# Tuning a minibinder against glutaredoxin

Target, glutaredoxin: MNSQWKSKIEEDVKNNEIMVYMRGSPQAPRCGFSAKVIRTLNELGRPFKSDDMDSDPELWSTLKEMNNWPTSPQIFIKGEFIGGCDIFVEMFQSGELHEKLGLQK

Starting minibinder, 82 residues: PSIEEIKNMSYEEKKKAISNAKSVKELEIVAKALEEKFTEEMKKEYQEVLDKIKENGLSEEQQIAEIQNKLFLLLYRINRRQ

Predicted complex (target, then binder):
């Protein structure tokens, strides 16, 4: 496991209410799952940070090992790894995401 | 792990079983272990993923990812209801 990437991931996750590791960028998502997460985040309207897992193969490998989660995107809310696209969207649609973030609706 | 062994796993252990699968066949075993807890809606959703995989001609690696993503969601729903 790459220790510099592990430290950076831990810092970004701690310092950002919503942290998303995706394929591509919010302006140009590179896969359908990443695109769906970004559309959902834009609808939610809360600040988030993202990082492109394709930018460095060591980033991707570190995330998979840290979370024991084999797919992208990978999403953290308030420092907690919650899962991937489908779980995130489900939490949004059910209102559970809003409750976790202290939001109405 | 066998179907029966997976049925007796905790939520966290079941997530690991999904994550560690290396083939579609291994994921099929995990899916069979979870099916007793599926609602009719969940059964339809799972079948839709299998149909999409066939329609789109995905590689085995892509098939594994699609199935893993769906099984993580279905397991999450089962666990939320407990």
């Amino acid at each position: 496991m790459n220790s510099q990437w592990k430290s950076k991931i831990e810092e970004d996750v701690k310092n950002n209410e919503i942290m998303v590791y995706m394929r591509g960028s919010p302006q140009a998502p590179r896969c359908g799952f990443s695109a769906k997460v970004i559309r959902t985040l834009n609808e939610l309207g809360r600040p988030f940070k993202s990082d492109d897992m394709d930018s460095d193969p060591e980033l991707w490998s570190t995330l998979k090992e840290m979370n024991n989660w084999p797919t992208s995107p990978q999403i953290f809310i308030k420092g907690e790894f919650i899962g991937g696209c489908d779980i995130f969207v489900e939490m949004f649609q059910s209102g559970e995401l809003h409750e976790k973030l202290g939001l109405q609706k | 792990p066998s179907i029966e062994e997976i049925k007796n796993m905790s939520y966290e252990e079941k997530k690991k079983a999904i994550s560690n699968a290396k083939s579609v066949k291994e994921l099929e075993i995990v899916a069979k272990a979870l099916e007793e807890k599926f609602t009719e809606e969940m059964k339809k959703e799972y079948q839709e993923v299998l149909d999409k995989i066939k329609e789109n001609g995905l590689s085995e690696e892509q098939q594994i990812a699609e199935i893993q993503n769906k099984l993580f969601l279905l397991l999450y729903r089962i666990n939320r209801r407990q």

The binder's fifth helix starts out against target F33, a target loop running from N68 to T71, and a helical surface where hydrophobic I87 lies among acidic D86, E90 and E96. The binder's second helix also reaches the loop.

Every structure, gain, loss and neutral result here is computed, not measured. Each variant mutates the working design, meaning the best binder so far.

## Variant 1

What does N to Y at position 69 do? The asparagine touches target F33 and hydrogen-bonds to T71.

The mutation is predicted to impair binding and is dropped. No reliable pose emerges, but the ring may be too bulky here.

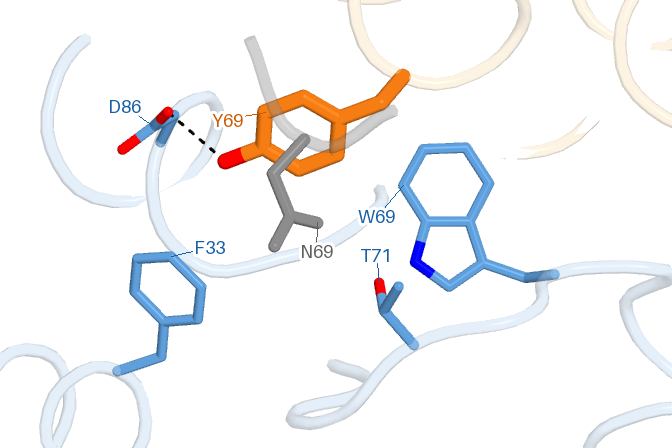
Binder N69 (gray) to Y (orange), with target F33, W69, T71 and D86 (blue). These views use one predicted model apiece and draw its polar contacts as dashes; the text goes by what most predictions agree on, which may be fewer bonds.

## Variant 2

How do E to V at position 66, N to W at 69 and Y to K at 76 fare together? Binder E66 touches target F33, N69 meets F33 and T71, and Y76 contacts I87, E90 and E96.

They are predicted to destabilize the complex and are discarded. The binder's placement becomes uncertain, and no single mutation can be blamed.

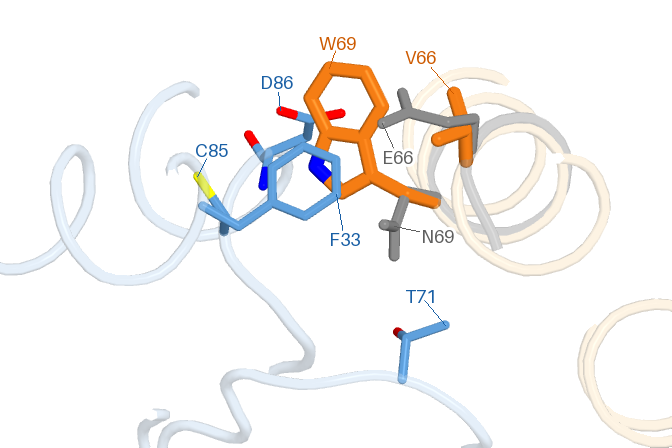
Binder N69 to W and E66 to V, overlaid on the earlier pose near target F33 and T71.

## Variant 3

Does K to N at position 70 matter? The lysine only grazes target D86.

Predicted binding is essentially unchanged, so lysine stays. Asparagine grazes D86 too, suggesting a peripheral position, although binder S19 loses a hydrogen bond to target N68 and binder L73 leaves target I87.

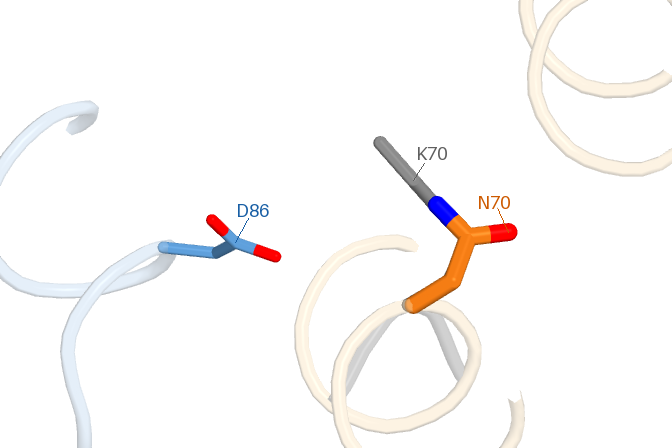
Binder K70 to N, beside target D86.

## Variant 4

What follows from F to G at position 72? The phenylalanine rests against target W69 and P70.

Glycine is predicted to impair binding and is rejected. The model settles on no clear arrangement; glycine probably removes hydrophobic packing and may loosen the helix.

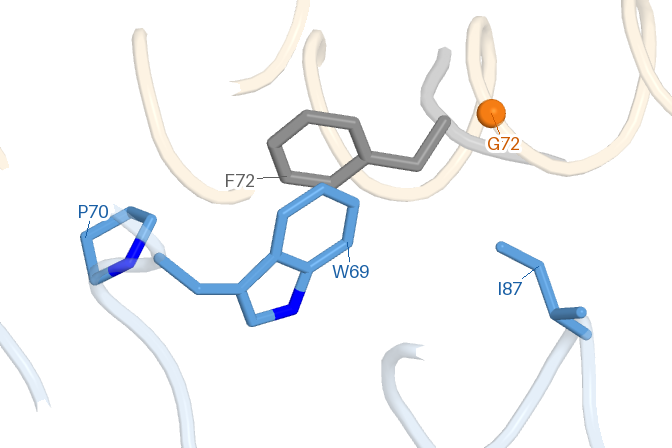
Binder F72 to G, with target W69, P70 and I87.

## Variant 5

What about S to R at position 19, in the second helix? The serine hydrogen-bonds to target N68 and touches P70.

The predicted effect is neutral, and serine remains. The binder shifts: arginine bonds to the backbone of target N67 and lies against W69 and F81, while binder K15 pairs with target E80. Packing lost elsewhere may offset these gains.

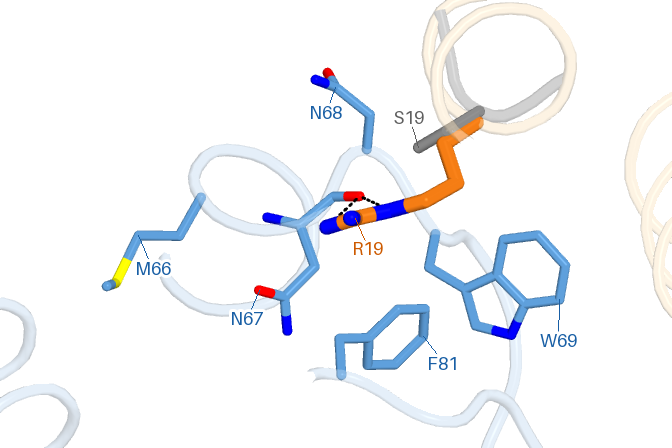
Binder S19 to R, with the old binder overlaid on the new pose near target N67, W69 and F81.

## Variant 6

What happens with E to W at position 66, Q to D at 68 and F to W at 72? The original residues touch target F33, P70 and the W69–P70 pair, respectively.

This set is predicted to destabilize the complex and is set aside. Without a trustworthy pose, crowding by the tryptophans is only a guess.

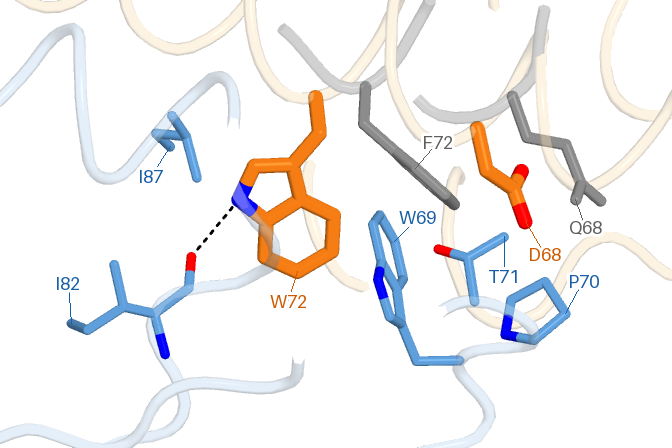
Binder F72 to W and Q68 to D, near target W69, P70 and I87.

## Variant 7

How does L to R at position 73 fare? The leucine lies against target D86, I87 and E90.

Arginine is predicted to impair binding, so leucine stays. No dependable pose results. Despite the nearby acids, this spot may need a hydrophobic side chain.

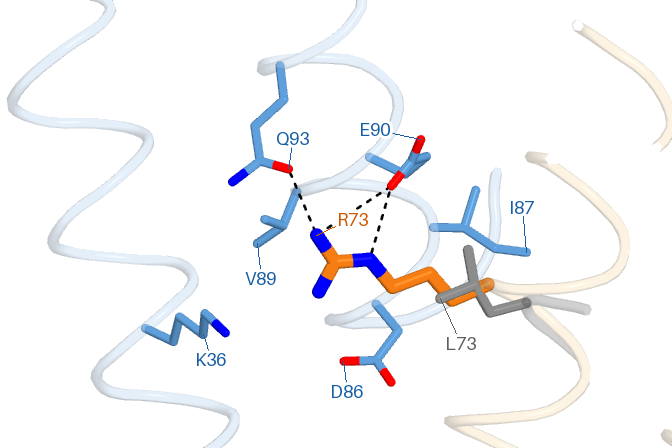
Binder L73 to R, with target D86, I87 and E90.

## Variant 8

And L to F at position 73, where leucine meets that same patch?

Predicted binding holds about level, and the working design stands. Phenylalanine keeps leucine's partners, consistent with a hydrophobic preference. Elsewhere, binder Q68 reaches target T71, while binder R77 loses its salt bridge to target E90.

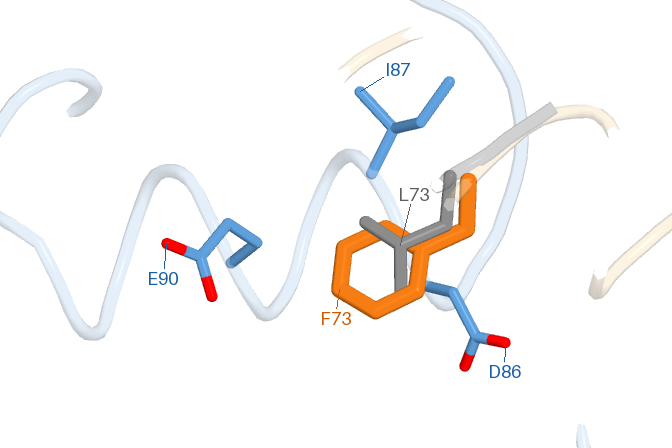
Binder L73 to F, with target D86, I87 and E90.

## Variant 9

What comes of S to E at position 19, E to F at 66 and R to K at 80? Binder S19 bonds to target N68, E66 touches F33, and R80 forms a salt bridge with E90.

Together they are predicted to destabilize the complex, and none is kept. The pose is too uncertain for contacts to explain why.

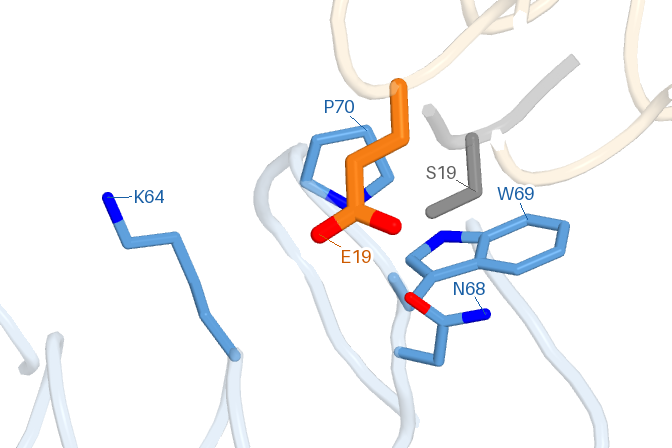
Binder S19 to E, near target K64, N68, W69 and P70.

## Variant 10

What do S to T at position 19, Q to M at 68 and N to R at 79 do? Binder S19 contacts target N68 and P70, Q68 touches P70, and N79 has no consistent partner.

The combination is predicted to improve binding and becomes the working design. In a shifted pose, binder T19 and M68 meet target W69, M68 and A65 touch P70, and K15 pairs with target E80. Binder R79 remains unpartnered, and R80 leaves target E90. Better burial of target W69 may help, though no mutation can be credited alone.

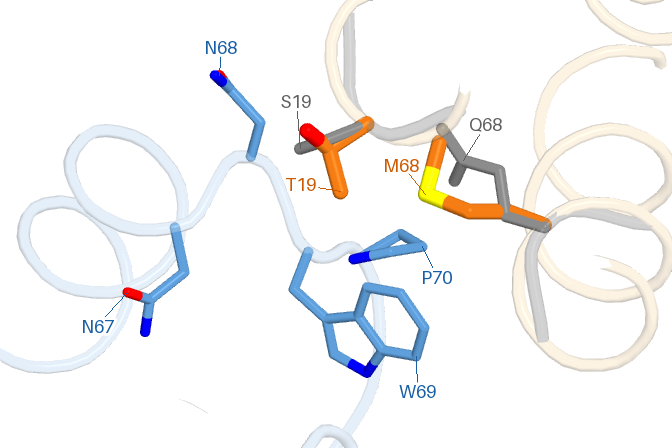
Binder S19 to T and Q68 to M, with the old binder overlaid on the new pose near target N68, W69 and P70.

## Variant 11

What is the effect of R to S at position 80? The arginine now forms a salt bridge with target E96.

Serine is predicted to impair binding and is not adopted. It makes no lasting target contact, so the lost charge pairing is the likely cost.

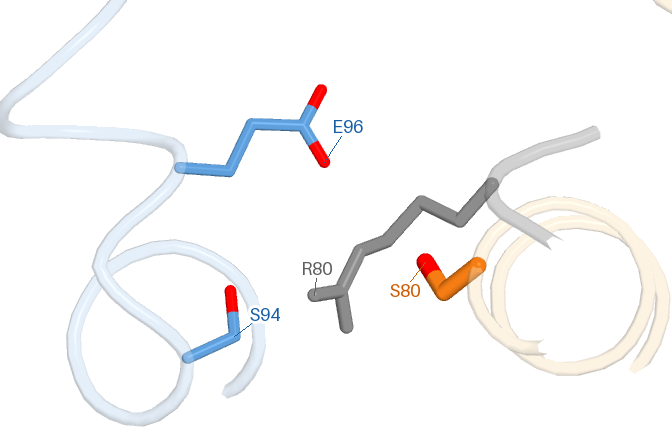
Binder R80 to S, beside target S94 and E96.

## Variant 12

How about N to L at position 69, F to N at 72 and R to E at 80? Binder N69 contacts target W69 and T71, F72 touches W69 and I87, and R80 pairs with E96.

The trio is predicted to destabilize the complex and is dropped. Leucine lies along the target loop and asparagine keeps phenylalanine's partners, but glutamate approaches target E96. Charge repulsion and the lost ring could both contribute.

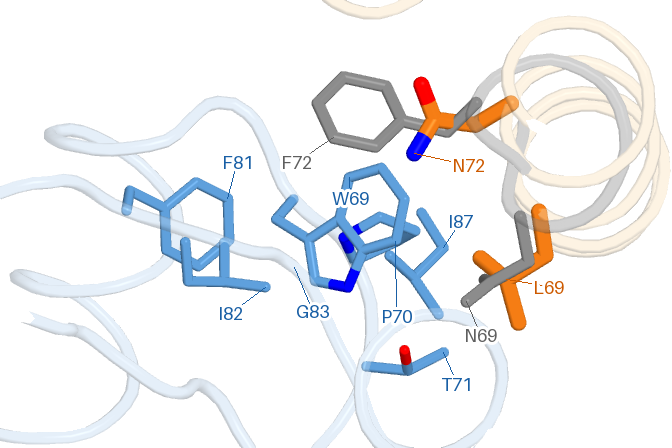
Binder F72 to N and N69 to L, with target W69, P70, T71 and I87.

## Variant 13

What does M to A at position 68 bring? The methionine sits against target W69 and P70.

Methionine stays, as alanine is predicted to impair binding. Alanine touches only target N68, and neighboring contacts rearrange. New backbone hydrogen bonds to N68 apparently cannot replace the lost packing.

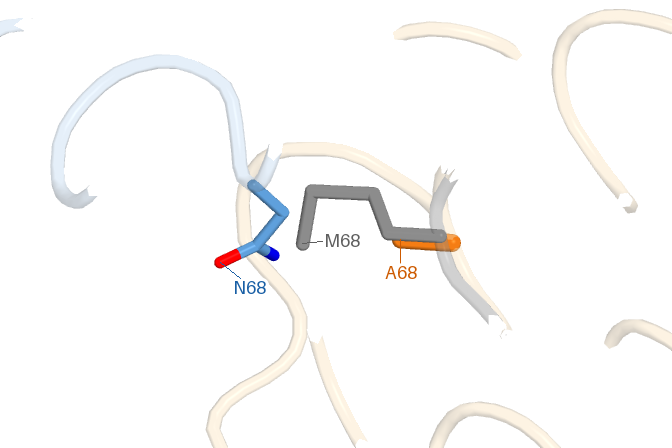
Binder M68 to A, with the old binder overlaid on the new pose beside target N68.

## Variant 14

Does F to Y at position 72 make a difference? The ring contacts target W69 and I87.

Tyrosine is predicted to stabilize the complex and joins the working design. Its partners are the same, so the contacts do not explain the gain.

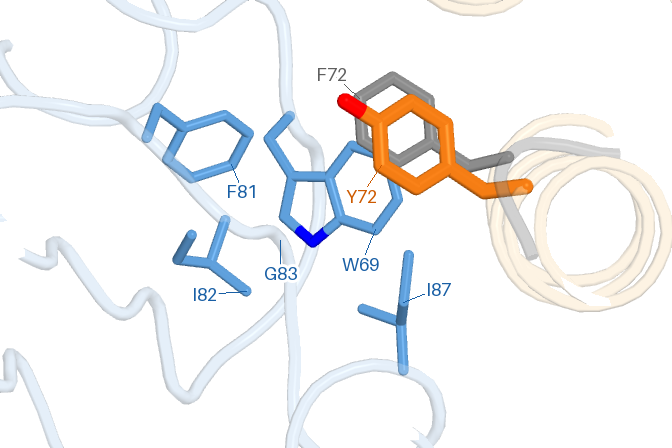
Binder F72 to Y, with target W69, F81 and I87.

## Variant 15

What happens with N to P at position 69? The asparagine touches target W69 and hydrogen-bonds to T71.

This mutation is predicted to improve binding and is carried forward. Proline nestles against target W69 and P70, while binder T19 and A21 gain backbone hydrogen bonds to target N68. Proline often disrupts helices, but its compact nonpolar ring may suit this loop.

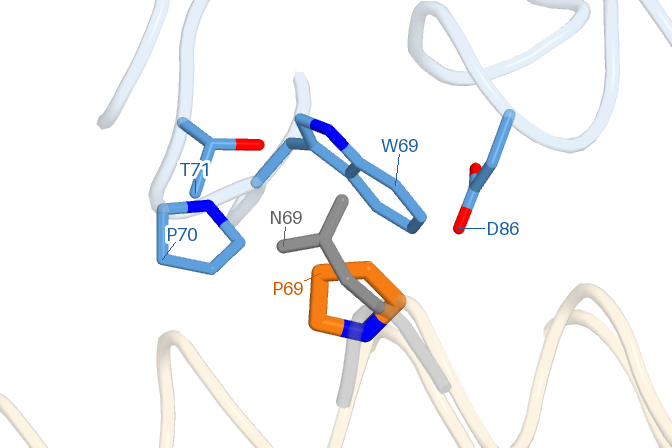
Binder N69 to P, with target W69, P70 and T71.

## Variant 16

How do A to Y at position 21, Y to A at 76 and R to Y at 80 fare? Binder A21, in a loop, bonds through its backbone to target N68. Binder Y76 covers target I87, E90 and M91 and hydrogen-bonds to S94 and E96, while binder R80 now only brushes S94.

The mutations are predicted to impair binding severely and are rejected. No credible pose remains. Losing Y76's broad contact is a plausible cause, but it is not tested alone.

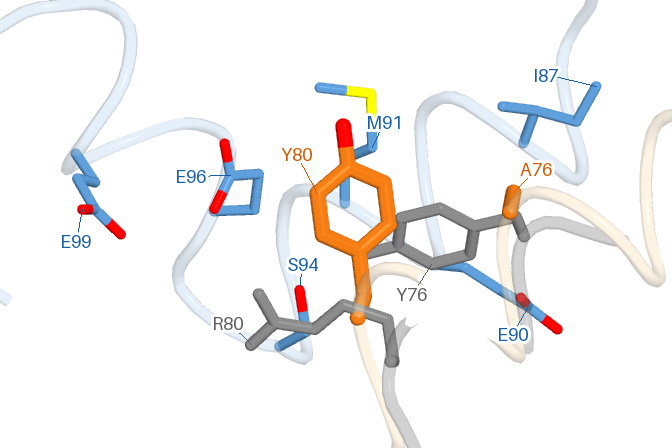
Binder Y76 to A and R80 to Y, near target I87, E90, M91, S94 and E96.

## What this target wants

The best design comes from variant 15: PSIEEIKNMSYEEKKKAITNAKSVKELEIVAKALEEKFTEEMKKEYQEVLDKIKENGLSEEQQIAEIMPKLYLLLYRIRRRQ

It carries T19, M68, P69, Y72 and R79, and its predicted binding is far better than the starting design's, with a confidently modelled interface.

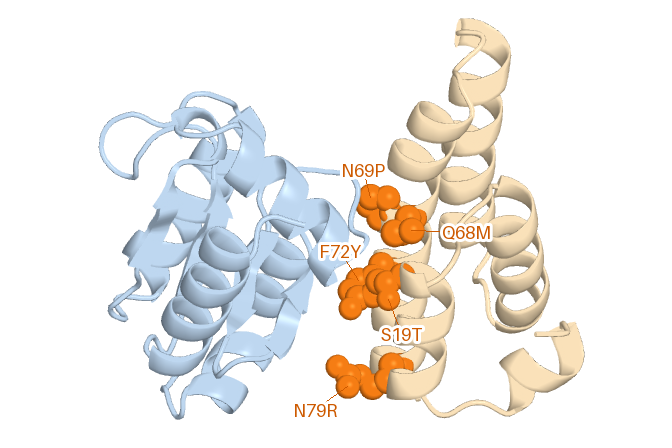
The final complex, with the target pale blue, the binder pale orange and mutated side chains as orange spheres.

The predictions favor nonpolar cover for target W69 and P70: binder threonine at 19, a long methionine at 68, compact proline at 69 and an aromatic ring, preferably tyrosine, at 72. The binder backbone at 19 and 21 adds hydrogen bonds to target N68.

Around target I87, they favor a hydrophobic residue at binder position 73 and retain tyrosine at 76. Positive charges line the rim, where binder K15, R77 and R79 pair with target E80, E90 and E96, respectively. Arginine is also preferred to serine at binder position 80, although its salt bridge does not persist in the final design.

In the binder, the predictions argue against alanine at 68, bulky aromatics at 69, glycine at 72 and arginine at 73.